# Reading a Sigma Factor Surface: Edits to a Small Binder, One Mutant at a Time

The target is an RNA polymerase sigma24 factor from Actinomycetota, possibly one domain of it: MRKADEQGFREFAAANAASLRRTAYLFCGDWHTAEDLMQSSLMKMYMAWKRIKDLDNLIAYARKVLLRTWLDEKRRPWRRAEQRDGELPDAADATSDPDTTSAKLWARELVHTALLQVPPRQRAVLVLRYFEDLSVAEVAVAMGCTEGTVKSQTARGLATLRAIVEKLDSSSGRVAS

The starting design is a 63-residue minibinder: MEKLFEIKKRKELEEGKVVRLKPLLPNLSAVGQRKGDTLYVLVYDKETNEFFFQYIPIEDIED

Sigma factors guide RNA polymerase to promoters. What does the binder meet on this one? Mostly helices. Target residues F9, L42, M43, Y46 and M47 offer greasy and aromatic surface, A13, A14 and A17 form a shallow small-residue patch, and E35, D36, Q39 and R21 add charge and polarity. R76 lies in a loop.

The binder answers with three strands and their loops. Its F51 covers the alanines and L42, F53 reaches E6, F9, R10 and Y46, and L42 sits on F9, L42 and M43. Around them, R20 pairs with D36, S29 hydrogen-bonds to Q39, and N49 hydrogen-bonds to the backbone of A14.

Everything here, structures and outcomes alike, is a structural model's computed prediction: likely, but not verified by measurement. Each mutant is compared with the best design so far.

## K17E, A30M, K46D

Are K17E, A30M and K46D, made together, favourable or unfavourable for binding?

Result: Unfavourable, with a large predicted loss. The best design so far is unchanged.

In the binder's loops, K17 sits near target R76, a like charge, and K46 lies near E35. A30, on strand 1, only brushes Q39. The mutant has no reliably modelled pose, so its new contacts cannot be read. E17 might have suited R76; D46 would bring a negative charge towards E35, which may contribute to the loss. The three edits cannot be separated.

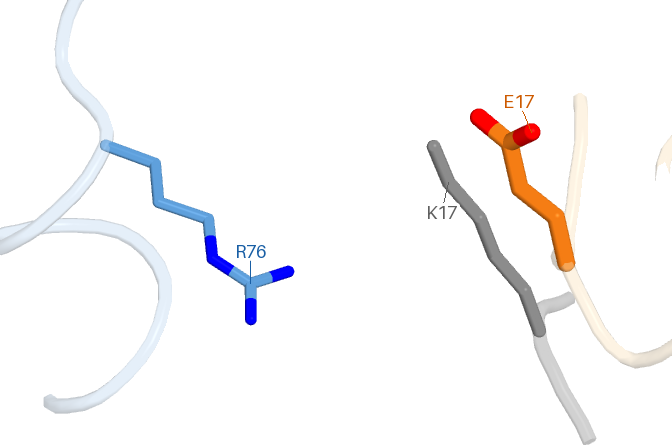
K17E in close-up, with the old side chain gray, the new one orange and target residue R76 blue. In every panel, a dashed line is a polar contact in that particular model; the discussion ignores those that don't recur across predictions.

## V31I, Q33M

What is the net effect on binding when the best design so far is altered to give V31I and Q33M?

Result: A large net loss in predicted binding. Neither edit is carried forward.

Both positions are on strand 1. V31 packs against target Q39 and M43, and Q33 against M43 and M47. The replacements are greasy, as is much of this surface, yet the model cannot place the mutant with confidence. Isoleucine's extra bulk may be hard to fit, but the contacts do not settle the cause.

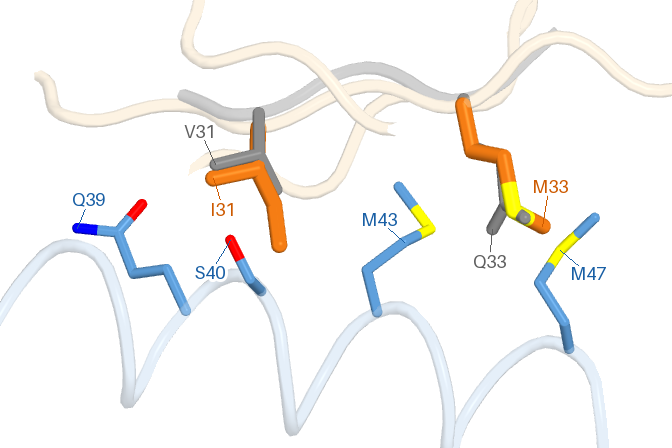
V31I and Q33M laid onto the earlier design's pose, with target residues Q39, S40, M43 and M47.

## A30L, N49I

How would you characterise the binding outcome of A30L with N49I?

Result: Strongly impaired binding, as predicted. The best design so far stays in place.

A30 has only marginal contact with target Q39. N49, on strand 3, does something more specific: its side chain hydrogen-bonds to the backbone of A14. Isoleucine has no polar side-chain group to replace that bond, a plausible part of the loss. The pose is again unreliable, and A30L may matter too.

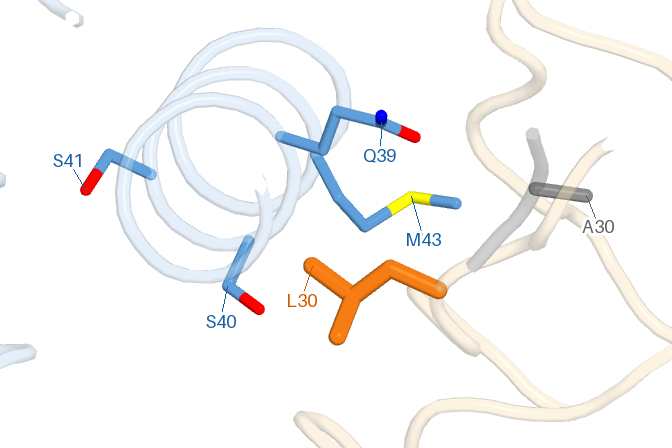
A30L laid onto the earlier design's pose, with target residues Q39, S40, S41 and M43.

## V43I, F53I

True or false: V43I and F53I together make the binder a weaker binder of the target?

Result: False; it is predicted to become a stronger binder. Both edits are carried forward.

V43, on strand 2, has no steady target contact before or after its edit. On strand 3, F53 packs against target E6, F9, R10 and Y46; I53 keeps all but R10. The backbone of F51 gains a hydrogen bond to R10. Perhaps the smaller, still greasy I53 fits well here, but the pair is not separated.

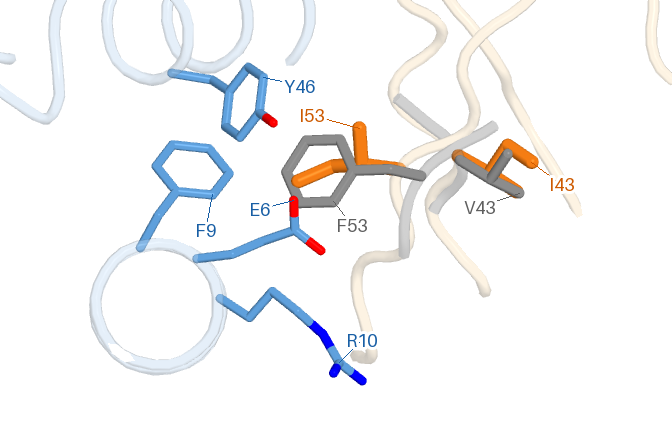
F53I and V43I in close-up, with target residues E6, F9, R10 and Y46.

## Y40E, N49Q

If you tried Y40E and N49Q in the binder, what outcome for binding would you anticipate?

Result: A steep decline, according to the prediction. The best design so far does not change.

Y40, on strand 2, packs against target M43, Y46 and M47. Glutamate brings a negative charge to that largely greasy surface, a likely handicap. N49Q keeps the amide but lengthens the side chain that bonds to the backbone of A14. With no dependable pose, the share of each edit stays unknown.

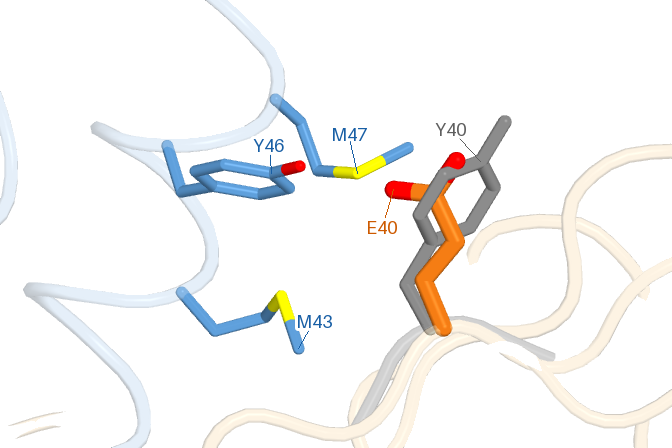
Y40E in close-up, with target residues M43, Y46 and M47.

## S29A, K35G

Do S29A and K35G hurt or help the binder's binding to the target?

Result: They hurt, and the predicted damage is large. Both are left behind.

On strand 1, S29 hydrogen-bonds to target Q39 and K35 packs against M47. Alanine lacks the hydroxyl, and glycine has no side chain with which to cover M47. The modelled pose shifts: A29 now rests against L110, while G35 comes only marginally near R22. Losing both anchoring side chains may favour the move, though neither edit is tested alone.

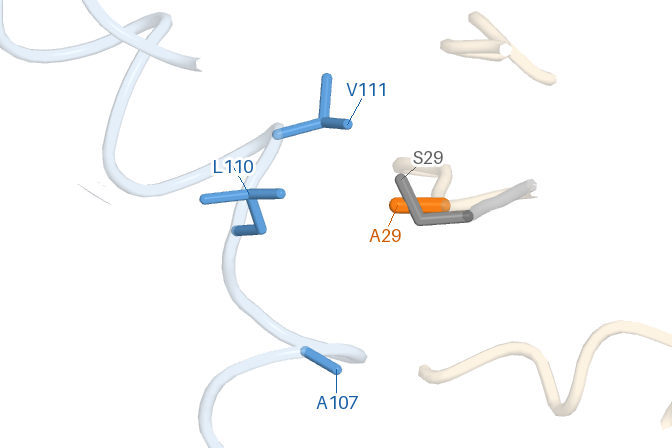
S29A with the old binder laid onto the new pose, and target residues A107, L110 and V111.

## K35L, Y40F

Are K35L and Y40F, taken together, favourable or unfavourable for binding?

Result: Unfavourable, by a large predicted margin. The best design so far keeps K35 and Y40.

L35 still packs against target M47. F40 retains Y46 and M47 but loses M43, while V18 loses K44. The backbone of L42 gains a hydrogen bond to Q39. These are modest changes beside so large a predicted loss, and the contacts do not explain it.

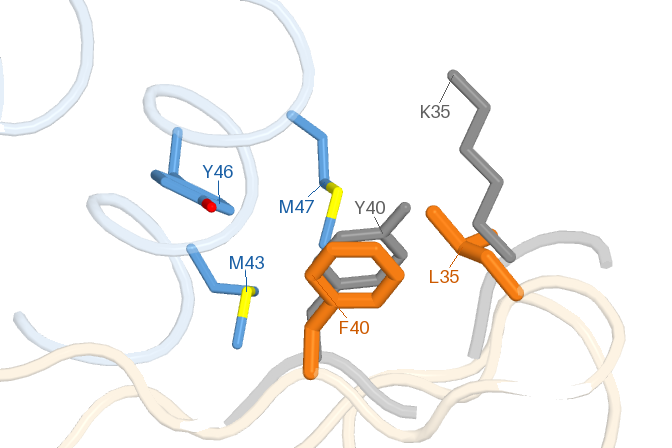
Y40F and K35L in close-up, with target residues M43, Y46 and M47.

## R20Q, F51Q

What is the net effect on binding when the best design so far receives R20Q and F51Q?

Result: No clear net effect is predicted. The best design so far is retained.

In its loop, R20 makes a salt bridge with target D36. Q20 still packs there, but swaps the salt bridge for a hydrogen bond to S40. On strand 3, Q51 keeps A13, loses A14, A17 and L42, and hydrogen-bonds to Q39. Elsewhere, K46 gains a salt bridge with E35 and S29 loses its bond to Q39. New polar contacts may offset the lost ones.

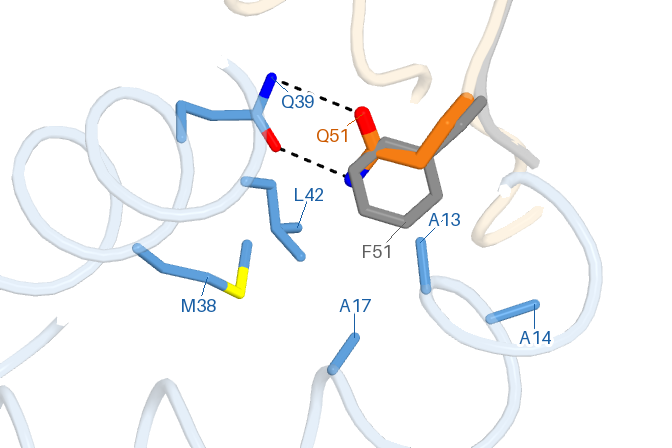
F51Q in close-up, with target residues A13, A14, A17, M38, Q39 and L42.

## Y40I, L42V, Y44N

How would you characterise the binding outcome of Y40I, L42V and Y44N?

Result: Impaired binding, in the model's estimate. None of the three is carried forward.

All three are on strand 2, and all shrink a side chain. I40 loses target M43. V42 keeps F9 and M43, loses L42 and touches Y46. Y44 had packed against M38 and Q39 and hydrogen-bonded to R21; N44 is only marginally close to R21, E35 and Q39. Reduced coverage is a reasonable inference, despite a new bond from the S29 backbone to Q39.

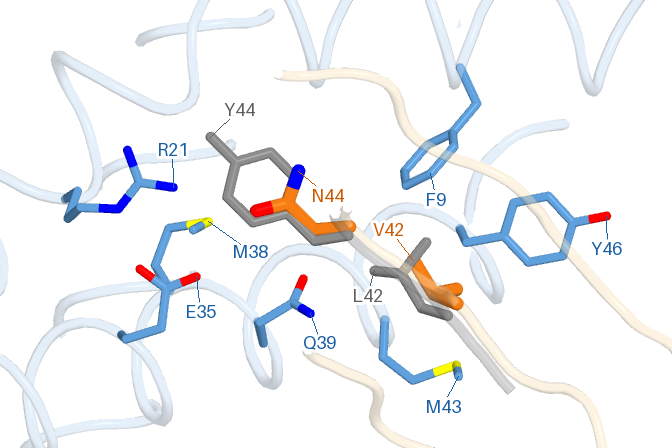
L42V and Y44N in close-up, with target residues F9, R21, E35, M38, Q39, M43 and Y46.

## Y40F, Y44R

True or false: Y40F and Y44R make the binder a weaker binder of the target?

Result: False; a stronger binder is predicted. Both edits join the best design so far.

F40 keeps Y40's packing against target M43, Y46 and M47. R44 packs against E35 and M38 and forms a salt bridge with E35, although it also lies near the like-charged R21. S29 now reaches E35 as well, and its backbone bonds to Q39; the F51 backbone loses its bond to R10. The new charge pairing probably helps, but Y40F may share the credit. Its earlier poor showing came alongside K35L.

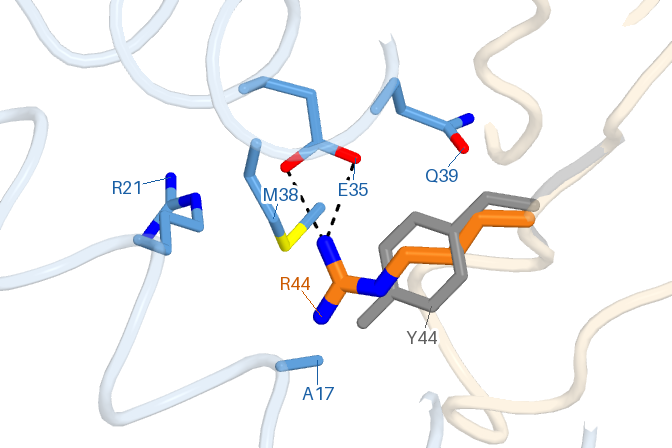
Y44R in close-up, with target residues A17, R21, E35, M38 and Q39.

## E6K, Q33Y, Y55T

If you tried E6K, Q33Y and Y55T in the binder, what outcome for binding would you anticipate?

Result: Essentially no change is predicted. The best design so far remains as it was.

The binder's own residue 6, in a loop, has no steady target contact as either glutamate or lysine. Y33 packs against target M43 and M47, just as Q33 does. On strand 3, T55 gives up Y55's hydrogen bonds to target E6 and Y46. The shorter threonine probably cannot reach them, yet the combined mutant holds level.

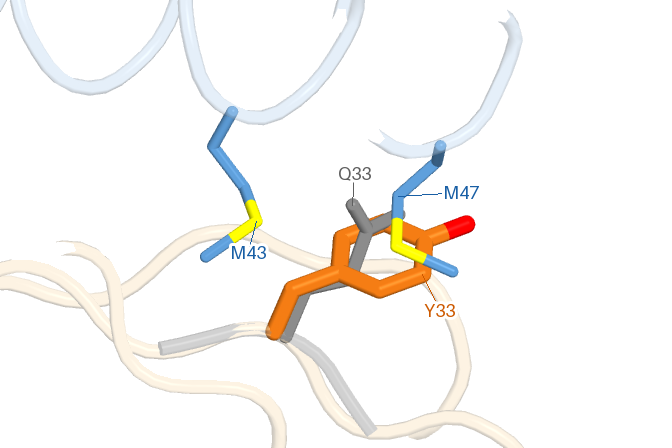
Q33Y in close-up, with target residues M43 and M47.

## V18Y, A30Q, Y55N

Do V18Y, A30Q and Y55N hurt or help the binder's binding to the target?

Result: They hurt, with a large predicted drop. The best design so far is kept.

In its loop, V18 packs against target S40, M43 and K44; the bulkier Y18 loses S40. Q30 still makes only marginal contact with Q39. N55 loses the bonds to E6 and Y46, but so did T55 in a mutant that held level. Elsewhere, V31 loses M43 and F40 loses Y46. Crowding by Y18 is one possible cause, not an isolated one.

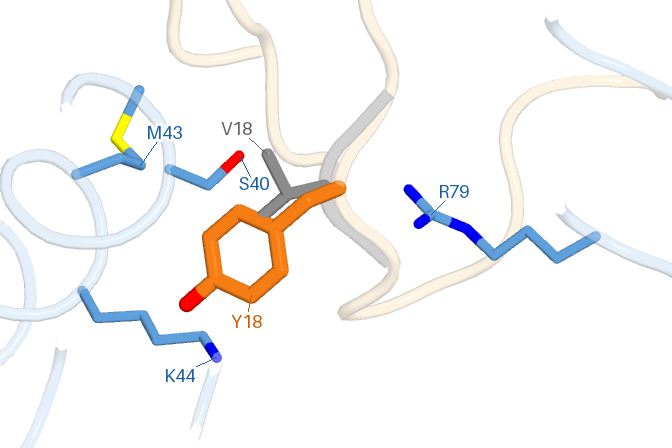
V18Y with the old binder laid onto the new pose, and target residues S40, M43, K44 and R79.

## L25K, T48K, F52L

Are L25K, T48K and F52L favourable or unfavourable for binding?

Result: Favourable, by prediction. All three edits are carried forward.

L25 and T48 are in loops and F52 is on strand 3. None has a steady target contact, before or after. The edits add two positive charges and replace an aromatic ring with a smaller greasy side chain, but the interface contacts do not explain the gain. Nor can it be assigned to any one edit.

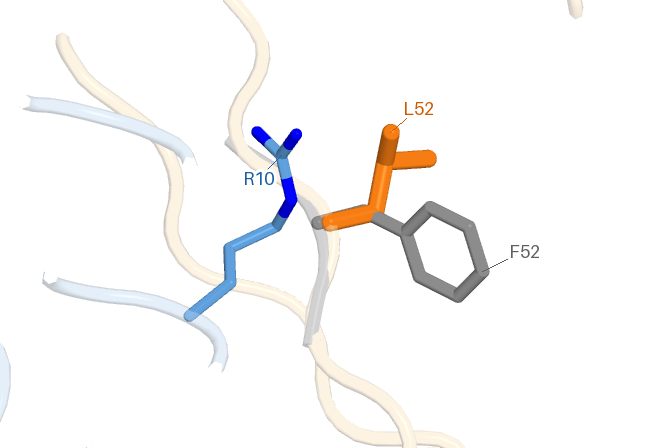
F52L in close-up, with target residue R10.

## V31S, F51L

What is the net effect on binding when the best design so far is altered to give V31S and F51L?

Result: A net loss in predicted binding. V31 and F51 remain.

S31 gains hydrogen bonds to target Q39 but loses its packing against M43. L51 leaves A13, A14, A17 and L42 for F9 and R10. Smaller shifts go both ways: L42 gains Y46, while R44 loses its packing on E35 and I53 loses F9. Less greasy coverage may outweigh the added polar bonds.

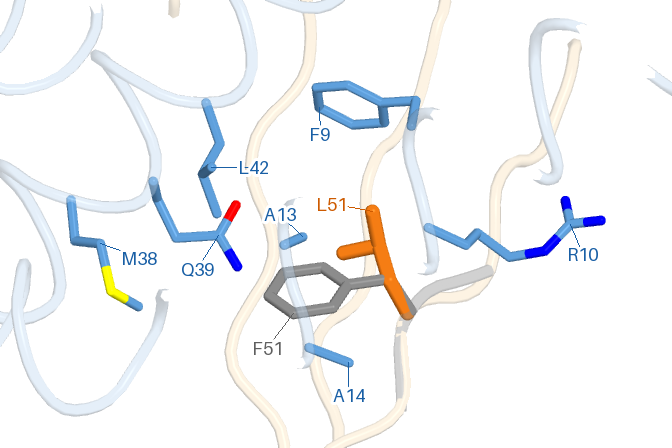
F51L in close-up, with target residues F9, R10, A13, A14, M38, Q39 and L42.

## V18I, F40M, L42Y

How would you characterise the binding outcome of V18I, F40M and L42Y?

Result: Severely impaired binding, as modelled. The best design so far is unaltered.

V18 packs against target S40, M43 and K44, F40 against M43, Y46 and M47, and L42 against F9, L42 and M43. Here two side chains grow and one loses its aromatic ring. The larger Y42 may not fit L42's place, but without a trustworthy pose the contributions cannot be divided.

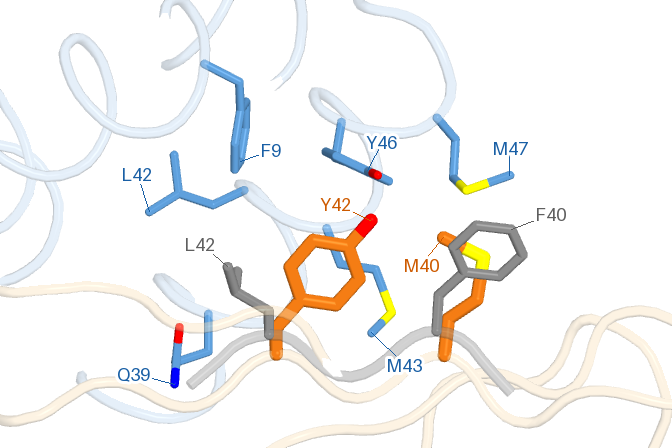
L42Y and F40M in close-up, with target residues F9, Q39, L42, M43, Y46 and M47.

## R44T, N49V, F51Y

True or false: R44T, N49V and F51Y make the binder a weaker binder of the target?

Result: True; it is predicted to become much weaker. None of these edits is adopted.

T44 hydrogen-bonds to target Q39 but has no charge to pair with E35, and S29 loses E35 too. V49 cannot make N49's side-chain bond to the A14 backbone. Y51 keeps A13, A14 and L42 but loses A17. The missing polar partners plausibly matter, in proportions the mutant cannot reveal.

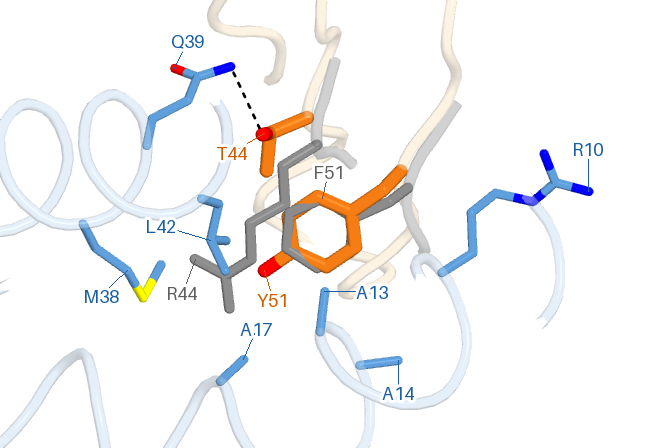
F51Y and R44T in close-up, with target residues R10, A13, A14, A17, M38, Q39 and L42.

## V41D, F51D

If you tried V41D and F51D in the binder, what outcome for binding would you anticipate?

Result: A sharp decline, the model predicts. The best design so far stands.

V41, on strand 2, is only marginally near target M43, whereas F51 covers A13, A14, A17 and L42. Aspartate would put a negative charge where that greasy ring sits, a probable penalty. The model offers no reliable pose, and V41D may add to the trouble.

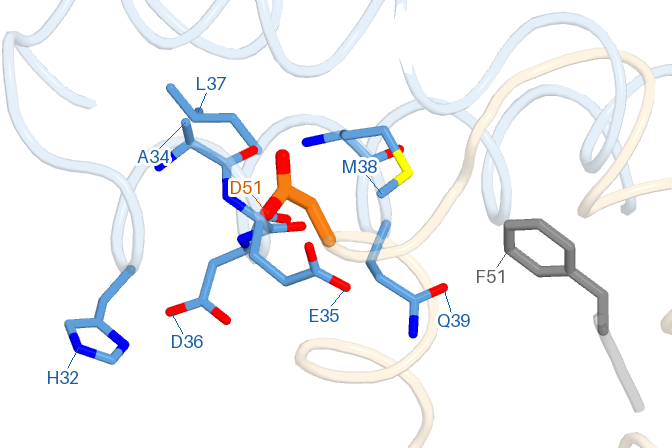
F51D laid onto the earlier design's pose, with target residues H32, A34, E35, D36, L37, M38 and Q39.

## Q33M, R44Y

Do Q33M and R44Y hurt or help the binder's binding to the target?

Result: They hurt, according to the prediction. Q33 and R44 stay.

M33 keeps the packing against target M43 and M47. Y44 retains M38 but loses E35 and the salt bridge there. S29 and K46 also lose packing on E35, and the S29 backbone loses its bond to Q39, while the F51 backbone regains one to R10. Loss of the charge pairing is the likeliest reading, though Q33M is not cleared.

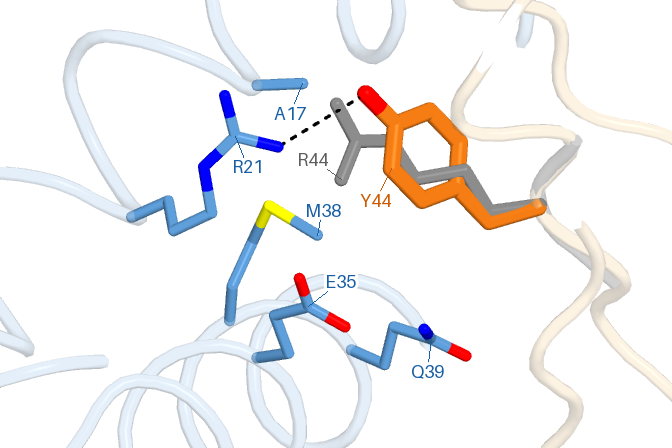
R44Y in close-up, with target residues A17, R21, E35, M38 and Q39.

## The Final Design

The overall best design carries V43I, F53I, Y40F, Y44R, L25K, T48K and F52L, and is predicted to bind far better than the start: MEKLFEIKKRKELEEGKVVRLKPLKPNLSAVGQRKGDTLFVLIRDKEKNEFLIQYIPIEDIED

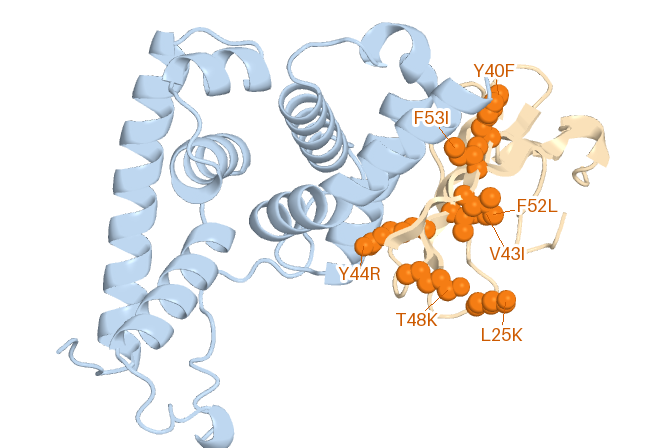
The whole final complex, with the target pale blue, the binder pale orange and side chains that differ from the start shown as orange spheres.

## What This Target Wants from a Binder

What do the predictions favor? First, a greasy centre that fits. Binder F40, L42, F51 and I53 cover the target's F9, the alanine patch, L42, M43, Y46 and M47. Keep an aromatic ring at 40, leucine at 42 and phenylalanine at 51. Avoid acids at 40 and 51. F51Q held level alongside R20Q, so position 51 may tolerate a neutral polar group, while its leucine and tyrosine versions belonged to losing mutants. Isoleucine at 53 has support, shared with V43I.

Second, polar groups in particular places. N49 suits the A14 backbone; isoleucine, glutamine and valine there all appeared in heavily losing mutants. At 44, arginine can pair with E35, and both later replacements accompanied losses. S29 serves Q39 and E35. R20 pairs with D36, though glutamine may substitute.

Third, restraint at the edges. V18 and V31 are best left alone, since every mutant changing them fared worse. The same holds for A30 and K35, always with other edits present. Position 33 is less clear: tyrosine held level in one combination, while methionine appeared only in losing ones. Y55's hydrogen bonds look dispensable in one mutant, but that is thin evidence for removing them.

Finally, leave room for what contacts cannot show. L25K, T48K and F52L came with a predicted gain without touching the target steadily. Most edits travelled in company, so treat each preference as a lead to test singly.